Antibody variants against a GNAT family N-acetyltransferase

The target was a GNAT family N-acetyltransferase from Alteromonadales: MKTISPSVATYNELRKKVGWGNTSPEQAKTALNNSLFHVIAISNEEVIGMARVIGDGAMFFYIQDLVVDPSFQRKGVGGMLMQKIESYLVKSALPGVTIGLLSAKGKENFYQRYGYNVRDGSLLGLGMCKFIE

The starting antibody Fv and first reference, with heavy and light chains each numbered sequentially, was: VH: QVQLVESGGGVVQPGRSLRLSCAASGFTFSKESMHWVRQAPGKGLEWVAVIFQNGSNKYSVDSVKGRFTISRDNSKNTLFLQMNSLRAEDTAVYYCAKDLNPNSADYDMDVWGQGTTVTVSS VL: QSVLTQPPSVSAAPGQKVTISCSGSSSKLEFYSFSWYQQLPGTAPKLLIYDDDKRPSGIPDRFSGSKSGTSTTLGITGLQTGDEADYYCGTTDTPTYSFVFGGGTKLTVL

Every structure and binding outcome here came from computation, and nothing was measured.

1. The first candidate had alanine in place of both heavy Phe52, in CDR-H2, and light Pro95, in CDR-L3. Predicted affinity decreased. The phenylalanine had rested against target Val90 and Lys91, and the proline against target Gln83. Trimming the rings may have cost packing in this setting, but the candidate could not be placed reliably on the target, and neither edit was tested alone.

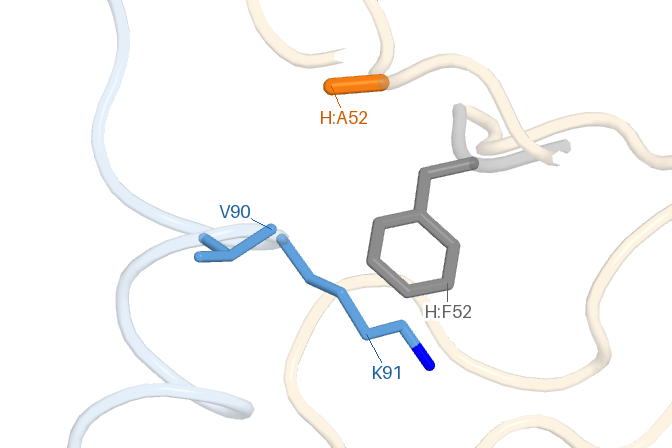
Alanine in place of heavy Phe52, with the old side chain gray, the new one orange, and target Val90 and Lys91 blue. Throughout, dashed lines are the polar contacts of just the one model drawn; a bond that most other predictions lack is treated as absent in the text.

2. Phenylalanine in place of light Tyr97, in CDR-L3, was predicted to impair binding. The tyrosine had lain against target Ser87. The edit removed only a hydroxyl, with no hydrogen bond to the target attributed to it, so the contacts did not explain the loss.

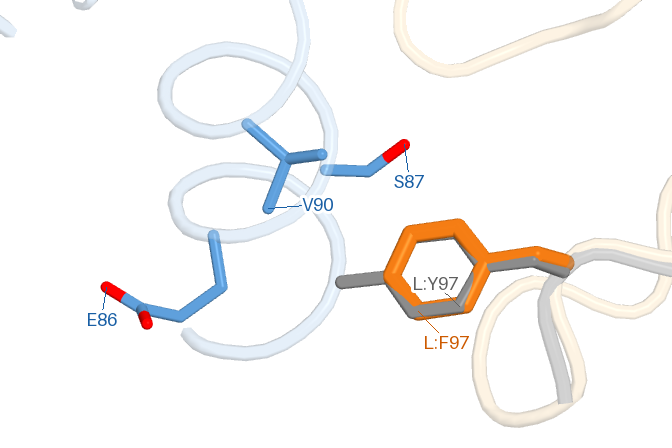
Phenylalanine in place of light Tyr97, with target Glu86, Ser87 and Val90.

3. With arginine in place of heavy Gln53, in CDR-H2, and phenylalanine in place of light Tyr97, the modelled interaction got weaker. The glutamine had only grazed target Lys91, and the arginine's position was uncertain. The light-chain edit had already lost on its own, so the arginine could not be singled out.

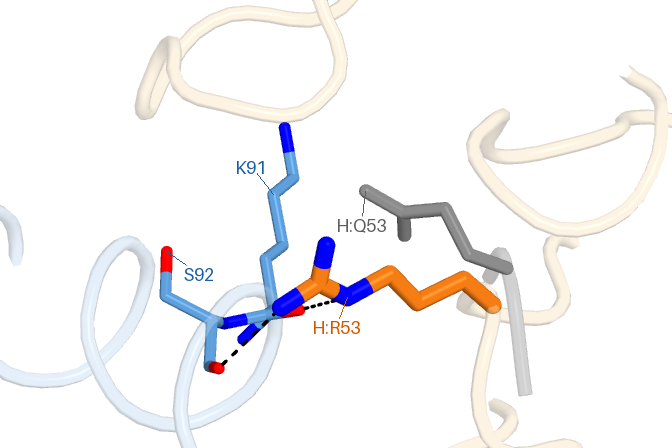
Arginine in place of heavy Gln53, with target Lys91 and Ser92.

4. Histidine in place of light Phe31, in CDR-L1, lowered predicted affinity. The phenylalanine had nestled against target Met1, Val77 and Met80, with a hydrogen bond between its backbone and that of Met1. No dependable arrangement emerged for histidine, but a smaller, more polar ring probably suited this hydrophobic patch less well.

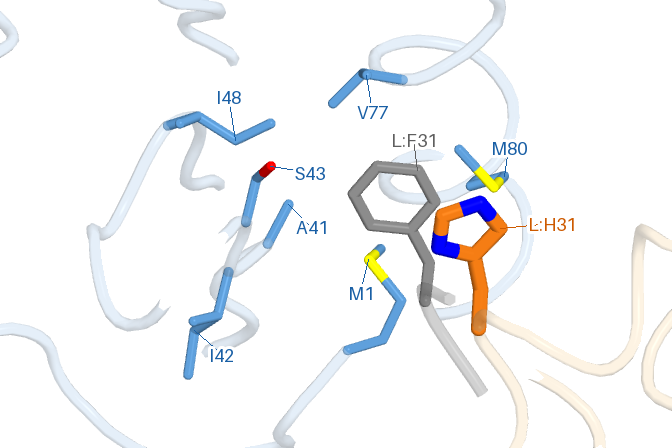
Histidine in place of light Phe31, with target residues including Met1, Ala41, Val77 and Met80.

5. Serine in place of light Asp51, in CDR-L2, strengthened the modelled interaction. The aspartate's salt bridge to target Lys2 disappeared, while the backbone hydrogen bond to that lysine survived. Elsewhere, heavy Asn54 came against target Leu94. Losing a salt bridge is no obvious benefit, so the gain may have reflected a shift in how the antibody sat. This candidate became the reference.

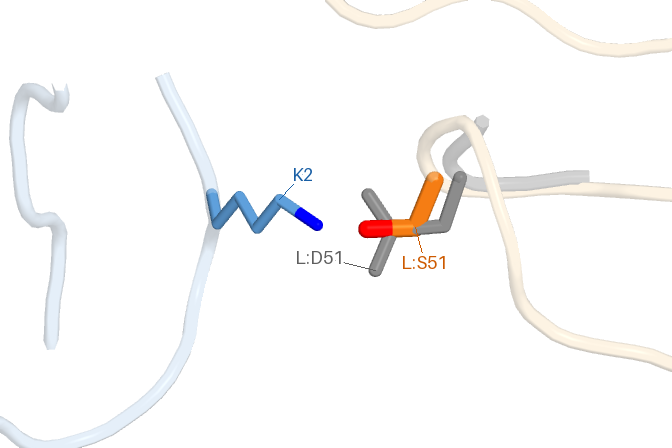
Serine in place of light Asp51, with target Lys2.

6. Next came serine in place of heavy Asn101, in CDR-H3, and tyrosine in place of light Lys28, in CDR-L1. The pair was predicted to impair binding. The asparagine had brushed target Lys91, and light Lys28 had leaned on target Met80. A rigid ring may have fitted that methionine less well than a flexible chain, though either edit could have been responsible.

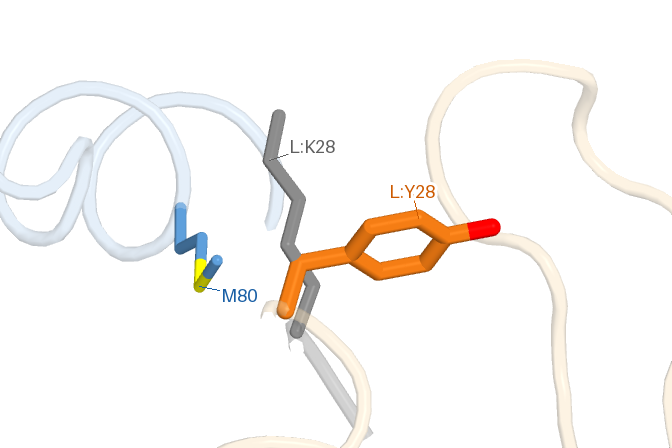
Tyrosine in place of light Lys28, with target Met80.

7. With aspartate in place of heavy Asn103, in CDR-H3, and alanine in place of light Pro95, predicted affinity fell sharply. The asparagine had packed against target Tyr88, whereas the proline only skimmed target Gln83 in this reference. A charge beside an aromatic ring may have been costly to shield from water, but the complex was uncertain and the aspartate was not tested alone.

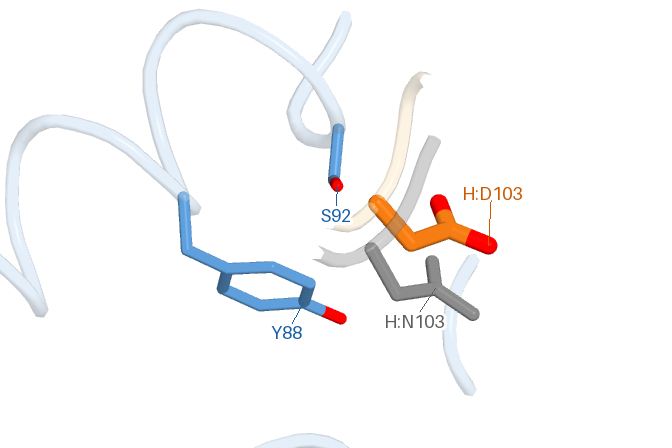
Aspartate in place of heavy Asn103, with target Tyr88 and Ser92.

8. Arginine in place of heavy Gln53, together with tyrosine in place of heavy Asn103, made the modelled interaction much weaker. The old contacts, a faint one with target Lys91 and a firmer one with target Tyr88, had no trustworthy counterparts in the new model. Two large losses involving heavy Asn103 suggested that a compact, neutral amide suited that site, although each came with a second edit.

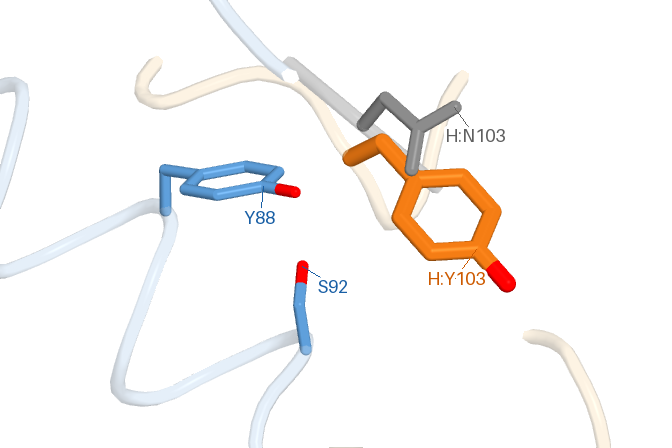
Tyrosine in place of heavy Asn103, with target Tyr88 and Ser92.

9. Lysine in place of light Thr94, in CDR-L3, was predicted to impair binding severely. The threonine had sat against Gln83 and Lys84 on a target helix and hydrogen-bonded to the latter. The candidate found no convincing placement, plausibly because a long, positive side chain crowded the helix and repelled target Lys84.

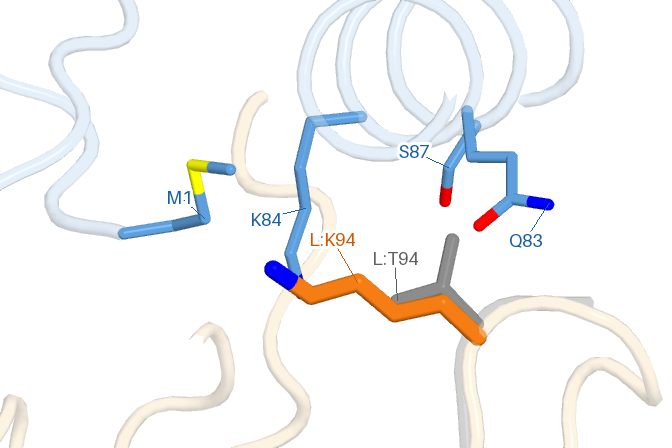
Lysine in place of light Thr94, overlaid on the reference's pose, with target Met1, Gln83, Lys84 and Ser87.

10. Phenylalanine in place of light Tyr97 returned, now alongside light Ser51, and predicted affinity dropped steeply. The tyrosine had again rested on target Ser87. With no reliable picture of the new complex, the size of the loss went unexplained.

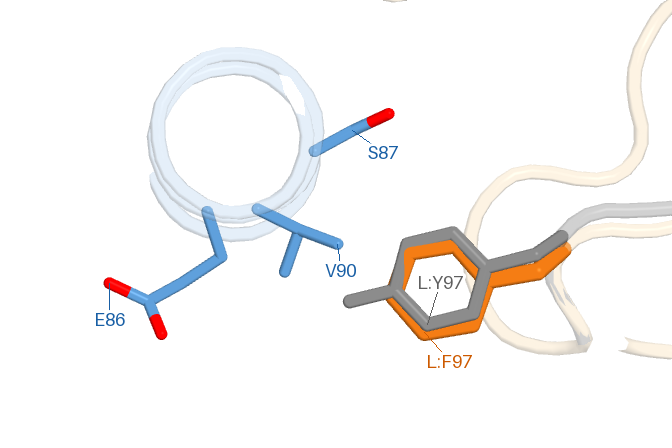
Phenylalanine in place of light Tyr97, with target Glu86, Ser87 and Val90.

11. With proline in place of heavy Gly55, in CDR-H2, and alanine in place of light Pro95, predicted affinity increased. Heavy position 55 made no lasting target contact before or after, and the alanine skimmed target Gln83 as its predecessor had. Elsewhere, heavy Asn54 met target Pro95, heavy Asn57 hydrogen-bonded to the backbone of target Val90, and heavy Asp99 formed a salt bridge with target Lys91. Light Thr94 lost its hydrogen bond to target Lys84. Proline may have stiffened CDR-H2 into a useful shape, though neither edit was isolated. Both were carried into the new reference.

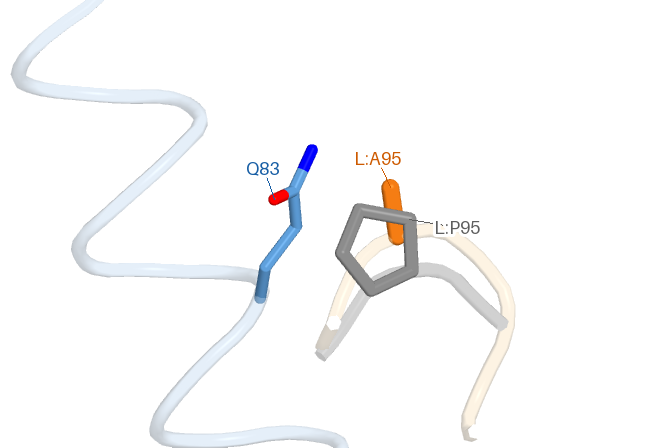
Alanine in place of light Pro95, with target Gln83.

12. Arginine in place of heavy Gln53, this time alone, was predicted to improve binding. The glutamine had by now been hydrogen-bonding to the backbone of target Lys91. Arginine bonded instead to the backbone of target Ser92 and lay along Ser92 and Leu94, its length presumably letting it cover the end of the helix. Heavy Ser104 also switched from its backbone to its side chain in bonding to target Lys91. The reference took on the arginine.

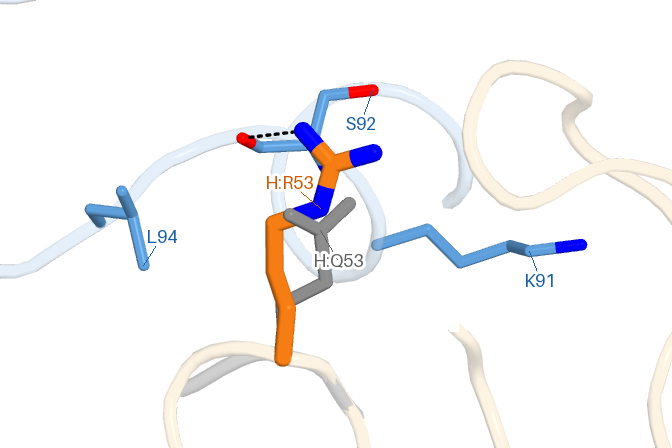
Arginine in place of heavy Gln53, with target Lys91, Ser92 and Leu94.

13. Alanine in place of heavy Phe52 was paired with phenylalanine in place of light Tyr97, and the modelled interaction got stronger. The alanine kept only a slight touch on target Val90 and Lys91, but heavy Tyr59 now packed against that valine and heavy Tyr107 against that lysine. Light Phe97 retained the tyrosine's contacts with target Ser87 and Val90 and added target Glu86. Removing bulk may have let neighbouring rings settle onto the helix. Both edits had appeared in losing candidates, so their value seemed to depend on each other or on the intervening changes. The pair entered the reference.

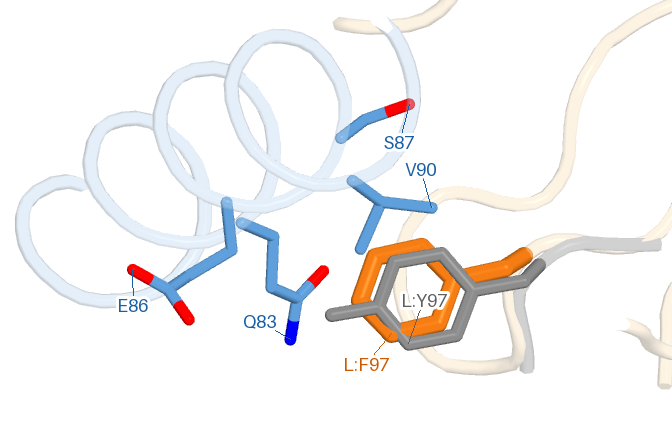
Phenylalanine in place of light Tyr97, with target Gln83, Glu86, Ser87 and Val90.

14. Aspartate in place of light Ser51 restored the starting residue and left predicted affinity about the same. The serine no longer had a persistent target contact. Aspartate regained the backbone hydrogen bond to target Lys2 without the salt bridge, and the position appeared to matter little in this setting. The reference kept serine.

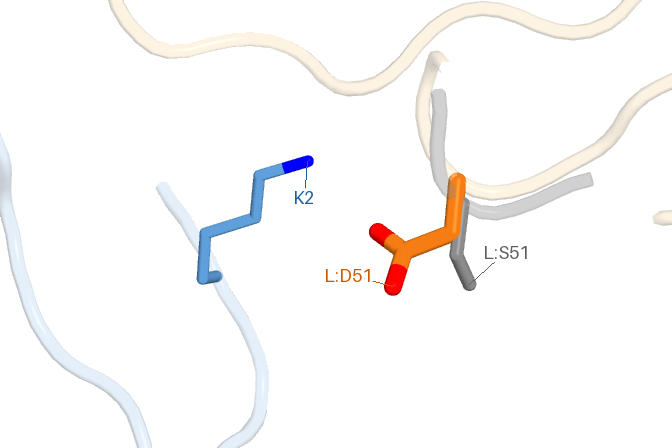
Aspartate in place of light Ser51, with target Lys2.

15. With alanine in place of light Leu29, in CDR-L1, the modelled interaction was essentially unchanged. Neither residue consistently reached the target, which probably explained the indifference. The reference kept leucine.

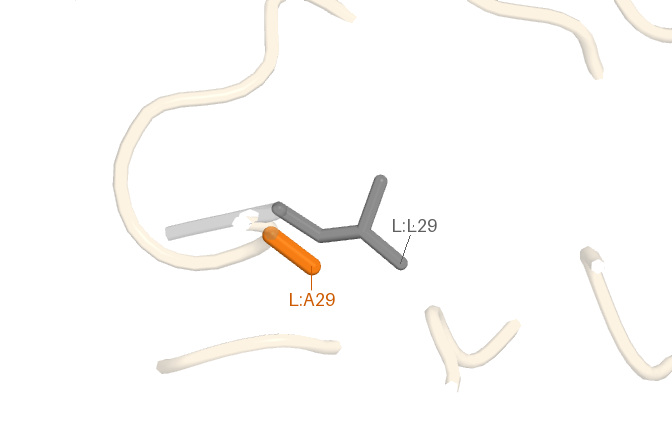
Alanine in place of light Leu29, with no target residue near enough to draw.

The best design overall was candidate 13, carrying heavy Ala52, Arg53 and Pro55 with light Ser51, Ala95 and Phe97. Its predicted binding was far stronger than the start's, and its interface was modelled with moderate confidence. Its sequence was: VH: QVQLVESGGGVVQPGRSLRLSCAASGFTFSKESMHWVRQAPGKGLEWVAVIARNPSNKYSVDSVKGRFTISRDNSKNTLFLQMNSLRAEDTAVYYCAKDLNPNSADYDMDVWGQGTTVTVSS VL: QSVLTQPPSVSAAPGQKVTISCSGSSSKLEFYSFSWYQQLPGTAPKLLIYSDDKRPSGIPDRFSGSKSGTSTTLGITGLQTGDEADYYCGTTDTATFSFVFGGGTKLTVL

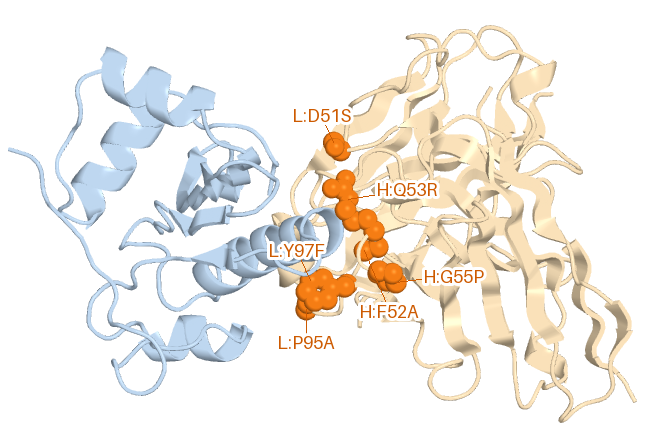
The final complex, with the target pale blue, the antibody pale orange, and side chains that differ from the start as orange spheres.

The predictions favored a binder that covered the target helix from Met80 to Ser92. Acidic heavy Asp99 and Asp106 paired with target Lys91 and Lys84, respectively. Aromatic heavy Tyr59, heavy Tyr107 and light Phe97 lay along the helix, while small heavy Ala105 fitted against target Phe37, Lys84 and Tyr88. At the helix's end, a long hydrogen-bond donor was favored at heavy 53, in a loop that already carried proline at heavy 55.

The models also preferred a hydrophobic ring at light 31 against target Met1 and Met80, a compact threonine at light 94 and, less certainly, a neutral amide at heavy 103. They argued against a polar ring at light 31, a long positive side chain at light 94, and probably charge or bulk at heavy 103. Alanine at heavy 52 and phenylalanine at light 97 were favored only together, after CDR-H2 had changed, so neither should be expected to help in isolation.